Student: The target is a DUF1071 domain-containing protein from Bacillota.

Target sequence: MAENQKSVFDTLNAINLEKKLKQKNKLNYIPWASAWGIVKHYYPDATFHVYEQTIDESGTKRPWFDDGRTGWVKVSVTIGDDMLTETLAIMNYKNEAVTADKITSCDANKAIKRCLAKALALHGLGLYVYEGEDIPDDEKKINEIQEMIAPLMKKKCALSDSAKAQVEKLCKEAEKSVFPEIEDEYITGNPKKINDVEVLETLYKKLLSVRK

Starting minibinder: SSRRERNRRLARALIKVADKLLKRFRREGLNRSPEGRRLYEMLERIREALRRAEARGESPERPLQALMDMLDEAAYYYGRSYYRLSEFLKDMP

Co-folded model of the target and the binder:
């Protein structure tokens, strides 16, 4: 081993995936094939393993686990002597658990690919992509701000017809900023449609400054 | 019929959504990667299905579901803005 050689973790963790993949948007999950290709380039002896559950007495196996209610997948990645293992719940496109009797091989395959990408992140690659997964659900924060905005809108709309027009304009502009793809006729200015924390926080501050 | 007119109006709005998403993919270079290119090509096919639904006055329900599925996959790779849009489309009249 060459003097000054970084550890596997330090080497992989230093890679900026957005720059390397020429992606302008923040990644939500690392594309699994790209992640695997990068790891194999740096560490040709890297392997992964998808764990299977034996589901009957004849020894039938499947590449996901369930407890009769929901399911999950389990993947390990070995680089050198270091084997790191990750698990991931099987979810639908809404991030809701799929009930065990409705899990399809497509659901499982999607979860396996995501789980592999996270197992590679345990070795350092793109770990920053998964920062904040333990932070409270954005849904709760979105609802809290929406509940603060509703009475503020009512208060400001009652000040004058001019204030009401300002409130309507601000709410429509905020909604449009989240959904630039949606035609204006479908933009109603309803804060319950605004599902972006930063946009809602900005809207709240702007509504506070509405005057008679 | 009023049903056919509502179908045409929704299909037309969804075609505009698809057009703007295709433009966004090109602008942000998302169609350069294998994953993004596949999604881009799926989106093109969805737009064609929406154009057929508009022309015939048929319900755009199937291409709308395909669009939401495509957006959920895009959210996996490219961020929650695609999921937010998918949720918005679920409730379109």
């Amino acid at each position: 081993m060459a003097e000054n050689q970084k550890s596997v973790f330090d080497t992989l963790n230093a890679i900026n995936l957005e720059k390397k993949l020429k992606q302008k948007n923040k990644l939500n999950y690392i594309p699994w094939a790209s992640a695997w290709g990068i790891v194999k380039h740096y560490y040709p002896d890297a392997t992964f393993h998808v764990y299977e559950q034996t589901i009957d007495e004849s020894g039938t196996k499947r590449p996901w686990f369930d407890d009769g209610r929901t399911g999950w997948v389990k993947v390990s990645v070995t680089i050198g002597d270091d084997m790191l293992t990750e698990t991931l719940a099987i979810m639908n496109y809404k991030n809701e658990a799929v009930t065990a009797d409705k899990i399809t091989s497509c659901d499982a395959n999607k979860a396996i690919k995501r789980c592999l990408a996270k197992a590679l992140a345990l070795h350092g690659l793109g770990l920053y992509v998964y920062e904040g997964e333990d932070i409270p659900d954005d849904e709760k924060k979105i609802n809290e701000i929406q509940e603060m905005i509703a009475p503020l809108m009512k208060k400001k709309c009652a000040l004058s017809d001019s204030a009401k027009a300002q409130v309507e304009k601000l709410c429509k502009e905020a909604e449009k900023s989240v959904f630039p793809e949606i035609e204006d006729e479908y933009i109603t200015g309803n804060p319950k449609k605004i599902n972006d924390v930063e946009v809602l926080e900005t809207l709240y501050k702007k509504l506070l400054s509405v005057r008679k | 019929s009023s049903r056919r007119e509502r179908n045409r109006r929704l299909a037309r709005a969804l075609i505009k959504v698809a057009d703007k998403l295709l433009k966004r993919f090109r602008r942000e270079g998302l169609n350069r990667s294998p994953e993004g290119r596949r999604l881009y090509e799926m989106l093109e096919r969805i737009r064609e299905a929406l154009r057929r639904a508009e022309a015939r006055g048929e319900s755009p329900e199937r291409p709308l579901q395909a669009l939401m599925d495509m957006l959920d996959e895009a959210a996996y790779y490219y961020g929650r803005s695609y999921y937010r849009l998918s949720e918005f489309l679920k409730d379109m009249p």

Tutor: Every structure and binding effect here is computed rather than measured.

Student: What does K16V+E28A do to the starting binder?

Tutor: It ranks far worse, and the variant cannot be placed reliably on the target. The edits remove K16's salt bridge to target E183 and E28's hydrogen bond to target N25. Either loss could be responsible.

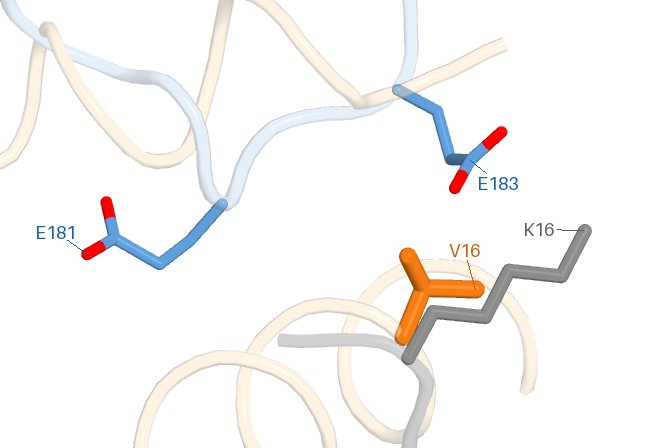
K16V overlaid on the earlier pose near target E181 and E183, with the old side chain gray, the new one orange and target residues blue. Dashes in these pictures mark polar contacts in a single prediction; the description keeps to bonds found in a majority of the models.

Student: What about K16H+E28Y+Y78E?

Tutor: This is a far poorer predicted binder than the start, with no dependable pose. A mostly neutral histidine probably replaces K16's charge badly, and tyrosine may not reproduce E28's hydrogen bond. Binder Y78 only grazes the target, but its edit could matter too.

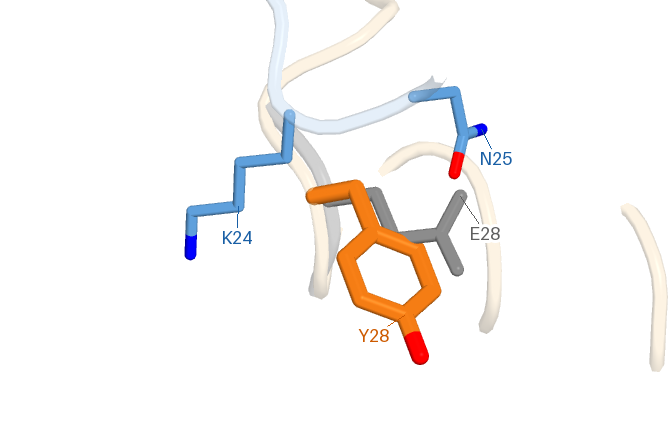
E28Y overlaid on the earlier pose, with target K24 and N25.

Student: And A11S+E87Q+F88R?

Tutor: The modelled interface improves, making this the current lead. Like the phenylalanine, R88 lies against target F179, I182 and K193, but it adds a salt bridge to E175 and a hydrogen bond to Y186's backbone. Arginine's long stem and charged tip seem to suit this mixed surface, despite the positive K193. Binder positions 11 and 87 make little or no contact, though the pose shifts and credit remains uncertain.

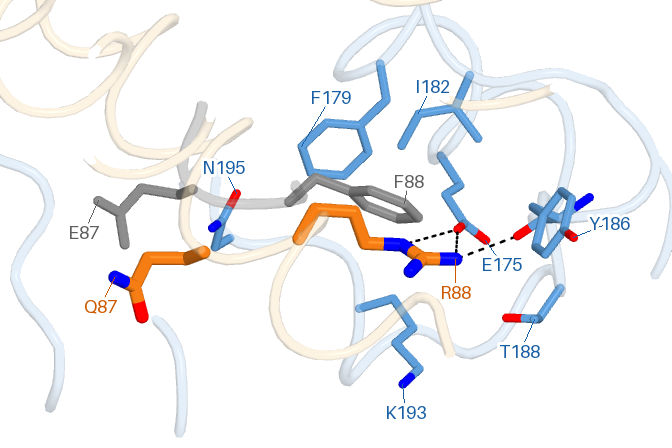
F88R+E87Q with target E175, F179, I182, Y186, T188, K193 and N195.

Student: Building on that, how does V17E+E73V+Y78M fare?

Tutor: It ranks far worse and finds no convincing placement. In the current lead, V17 rests against target E181 and I182, so a glutamate there may be repelled by E181. Binder E73 and Y78 make only light contact beforehand.

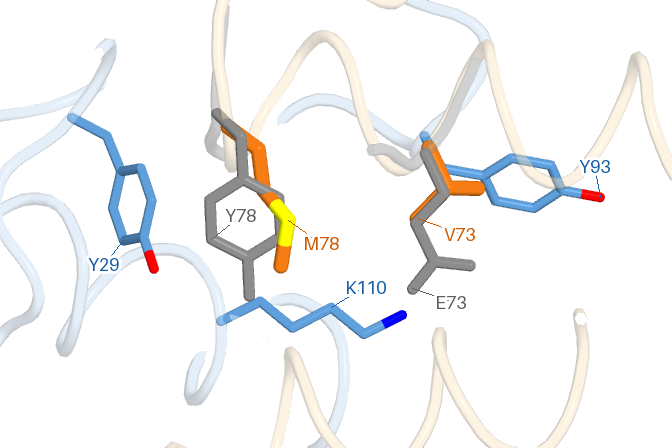
E73V+Y78M overlaid on the earlier pose, with target Y29, Y93 and K110.

Student: What happens with R9F+E73Q+L89V?

Tutor: The modelled interaction gets much weaker. F9 settles against target Y186, but the shorter V89 loses leucine's contact with target I182, and Q73 makes no lasting contact. The pose also shifts, and binder K16 loses its salt bridge to target E183. These losses plausibly outweigh the aromatic contact.

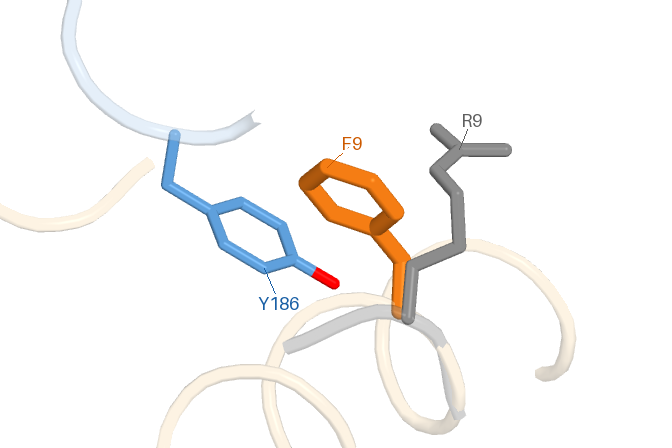
R9F beside target Y186, with the old binder overlaid on the new pose.

Student: And L21Y+D69S+E73D?

Tutor: The variant ranks far worse, with its pose unresolved. Binder L21 sits against target E181, where tyrosine may be too bulky. D69 and E73 only brush target Y93, though their edits cannot be cleared of blame.

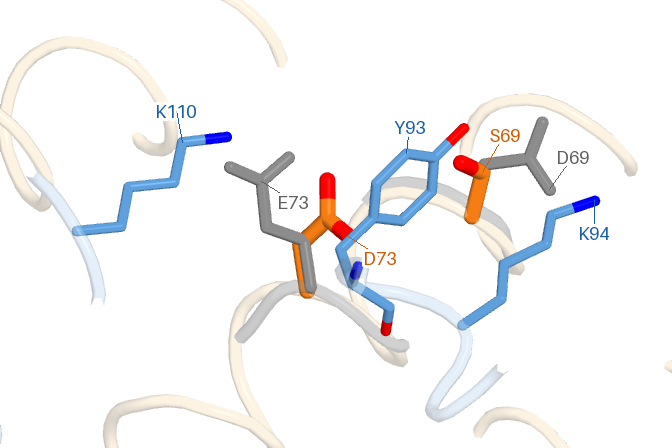
E73D+D69S overlaid on the earlier pose, with target Y93, K94 and K110.

Student: How about R32H+Y77N+Y78D?

Tutor: The modelled interface deteriorates sharply, leaving no reliable pose. In the current lead, Y77 leans on target K110, Y78 skims target N28 and Y29, and R32 has no stable contact. Trading both rings for small polar groups probably removes useful packing.

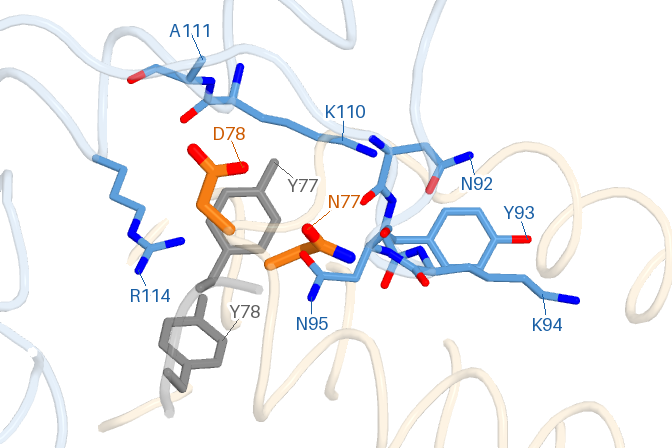
Y77N+Y78D overlaid on the earlier pose, with target residues including Y93, K110 and R114.

Student: What does R9A+Q65E+R80K give?

Tutor: A poorer predicted binder. A9 makes a backbone hydrogen bond to target Y186, K80 meets target N28 where arginine grazes D137, and position 65 stays out of contact. These contacts don't explain the decline.

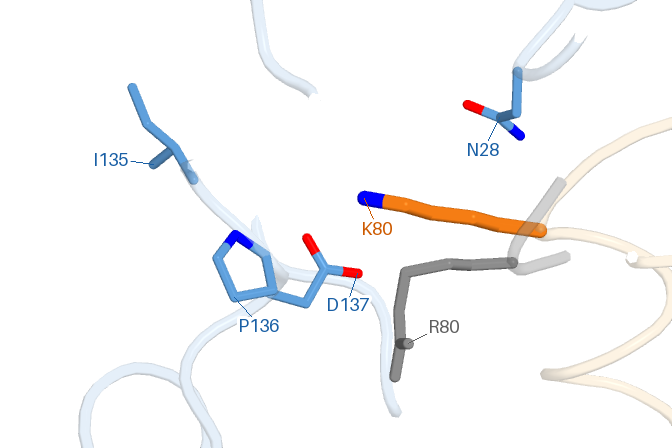
R80K with target N28, I135, P136 and D137.

Student: And K20R+R84Y?

Tutor: The modelled interaction gets stronger, so both edits join the current lead. R20 forms a salt bridge with target E183 and hydrogen-bonds to the backbone of E181 instead of P180. Y84 gives up salt bridges to target D137 and D196, but lies against F179 and N195 and hydrogen-bonds to E139. Binder L85 also reaches target F179, and binder D91 pairs with target K193. Either the charge pairing or the fuller cover of F179 could account for the gain.

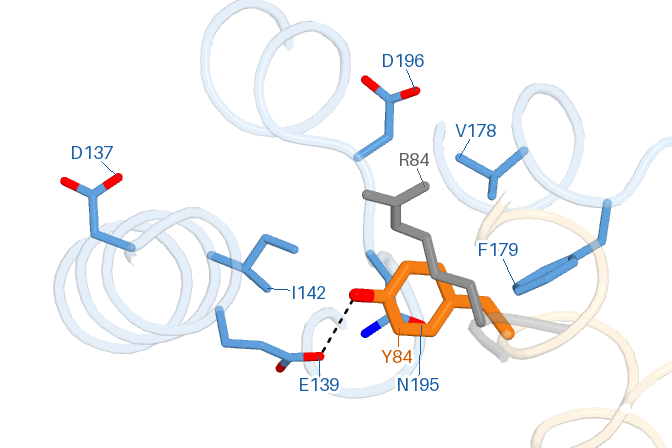
R84Y with target D137, E139, I142, V178, F179, N195 and D196.

Student: What comes of V17A+N31H+Y76E?

Tutor: It ranks better and becomes the current lead. A17 keeps contact with target E181 but loses I182, while binder A13 gains target E183, perhaps because the helix can sit closer. H31 makes no lasting contact. E76 loses tyrosine's packing with target Y93 and R114 and its hydrogen bond to R114, and merely brushes Y29 and K110. The contacts offer no clear reason for the gain.

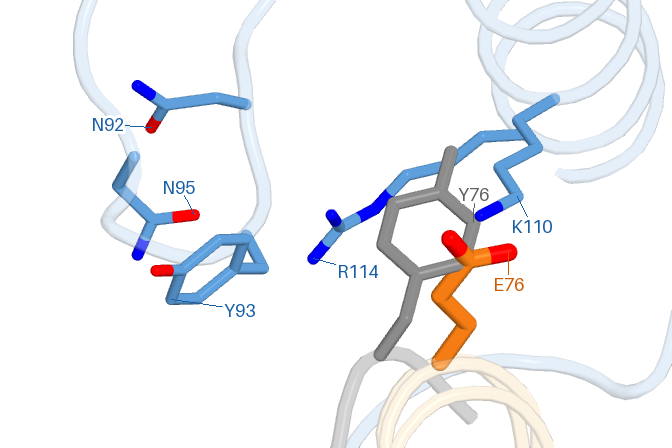
Y76E with target N92, Y93, N95, K110 and R114.

Student: How does D72N+Y77P compare?

Tutor: It is a far poorer predicted binder, without a trustworthy pose. Binder D72 rests on target Y93, while Y77 now lies against target P31 and W32 and hydrogen-bonds to W32. Proline removes that aromatic side chain and may distort helix 3, but this variant cannot separate the edits.

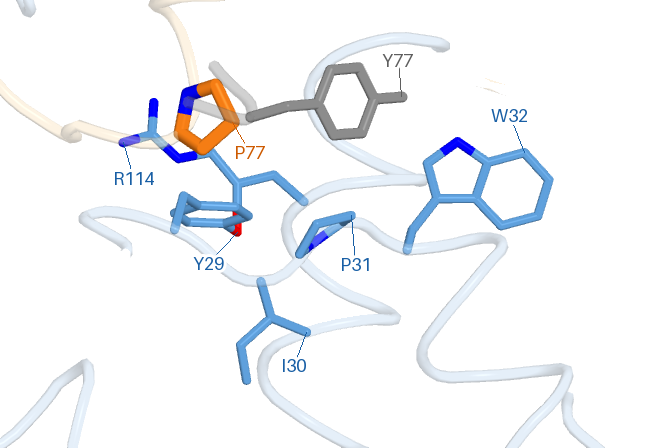
Y77P overlaid on the earlier pose, with target Y29, I30, P31, W32 and R114.

Student: And L10V+R88N?

Tutor: The modelled interface deteriorates badly, and placement becomes uncertain. Asparagine lacks R88's charge for target E175 and probably its reach across F179, I182 and K193. Shortening binder L10 may also cost its contact with target Y186.

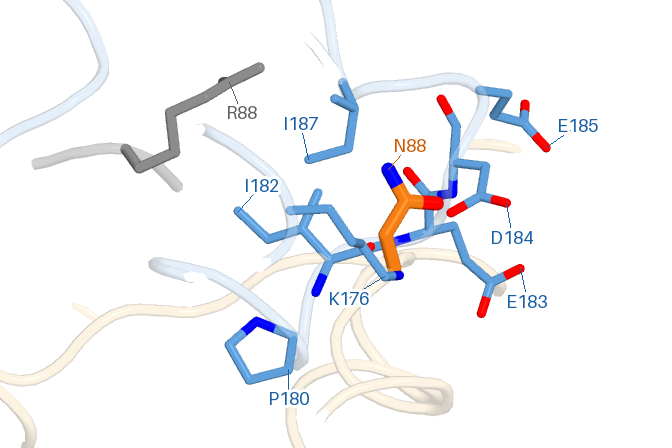
R88N overlaid on the earlier pose, with target residues including K176, I182 and E185.

Student: What about L30I+D72N+Y77P?

Tutor: This ranks far worse, again with no settled pose. Binder L30, in a loop, only skims target Q23, and isoleucine there does not rescue the other edits.

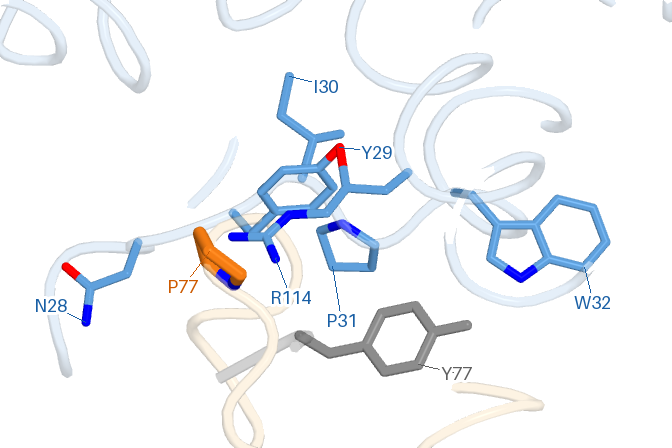
Y77P overlaid on the earlier pose, with target residues including N28, P31 and W32.

Student: And R52E+D72N+Y77P?

Tutor: The modelled interaction gets much weaker, and no reliable pose emerges. Binder R52 in helix 2 has no stable target contact, so the recurring D72N+Y77P pair is the likelier cause.

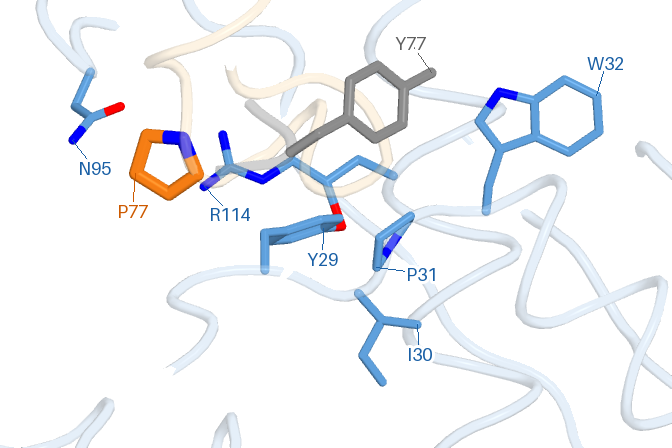
Y77P overlaid on the earlier pose, with target residues including P31, W32 and N95.

Student: What does L14F+L30I+D72N do?

Tutor: It ranks about the same, so the current lead stays. N72 still rests on target Y93, I30 still skims target Q23, and F14 stays off the interface. D72N is tolerated here, which points to Y77P as the damaging edit in the variants carrying both.

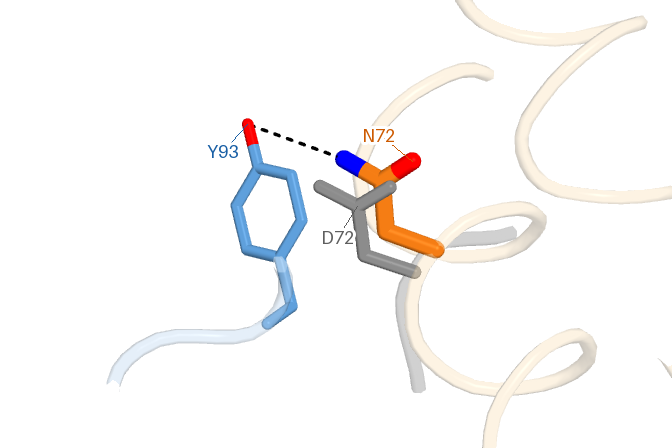
D72N beside target Y93.

Student: And E28K+Y84R?

Tutor: That gives a far poorer predicted binder. K28 loses the hydrogen bond to target N25. R84 recovers salt bridges to target D137 and D196 but leaves F179, while binder L85 and L89 lose target F179 and I182, respectively. Nonpolar packing may matter more here than those salt bridges, although E28K could also explain the drop.

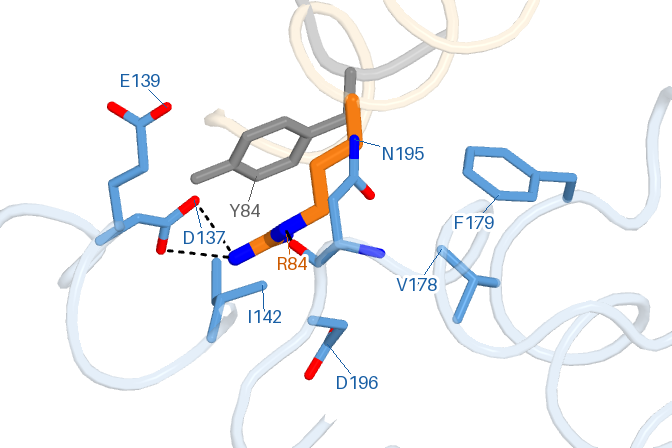
Y84R with target D137, E139, I142, V178, F179, N195 and D196.

Student: Which design is best overall?

Tutor: The current lead, carrying A11S+V17A+K20R+N31H+Y76E+R84Y+E87Q+F88R. It ranks far better than the start, and its interface is predicted with confidence.

Final sequence: SSRRERNRRLSRALIKAADRLLKRFRREGLHRSPEGRRLYEMLERIREALRRAEARGESPERPLQALMDMLDEAAEYYGRSYYYLSQRLKDMP

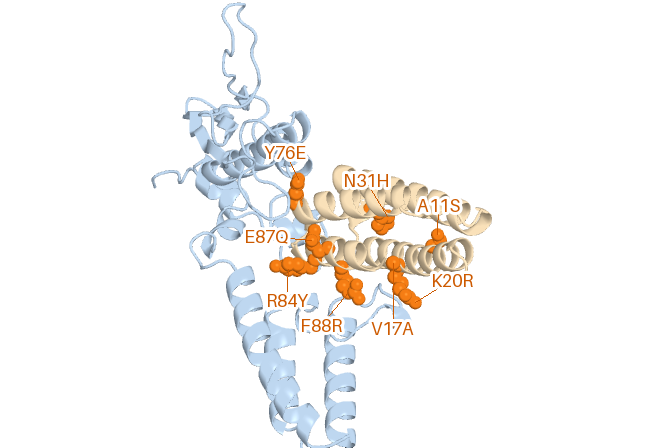
The final complex, with the target pale blue, the binder pale orange and side chains that differ from the start as orange spheres.

Student: What does this target want from a binder?

Tutor: The predictions favor positive side chains along helix 1, with R9, K16, R20 and R24 facing target E181, E183 and E185, and a small nonpolar residue at binder position 17. On helix 4, they favor Y84, L85 and L89 covering target F179 and I182, with the long R88 reaching target E175 and D91 pairing with target K193. Binder L10 and M92 supply nonpolar contact to target Y186. Elsewhere, aromatic Y77 meets target P31 and W32, while E28 and E35 hydrogen-bond to target N25 and S34.

The predictions disfavor proline at binder position 77 most clearly. Because the edits come in groups, the other warnings are more tentative: avoid an acid at 17, extra bulk at 21, shorter side chains at 88 or 89, and replacing K16 or E28.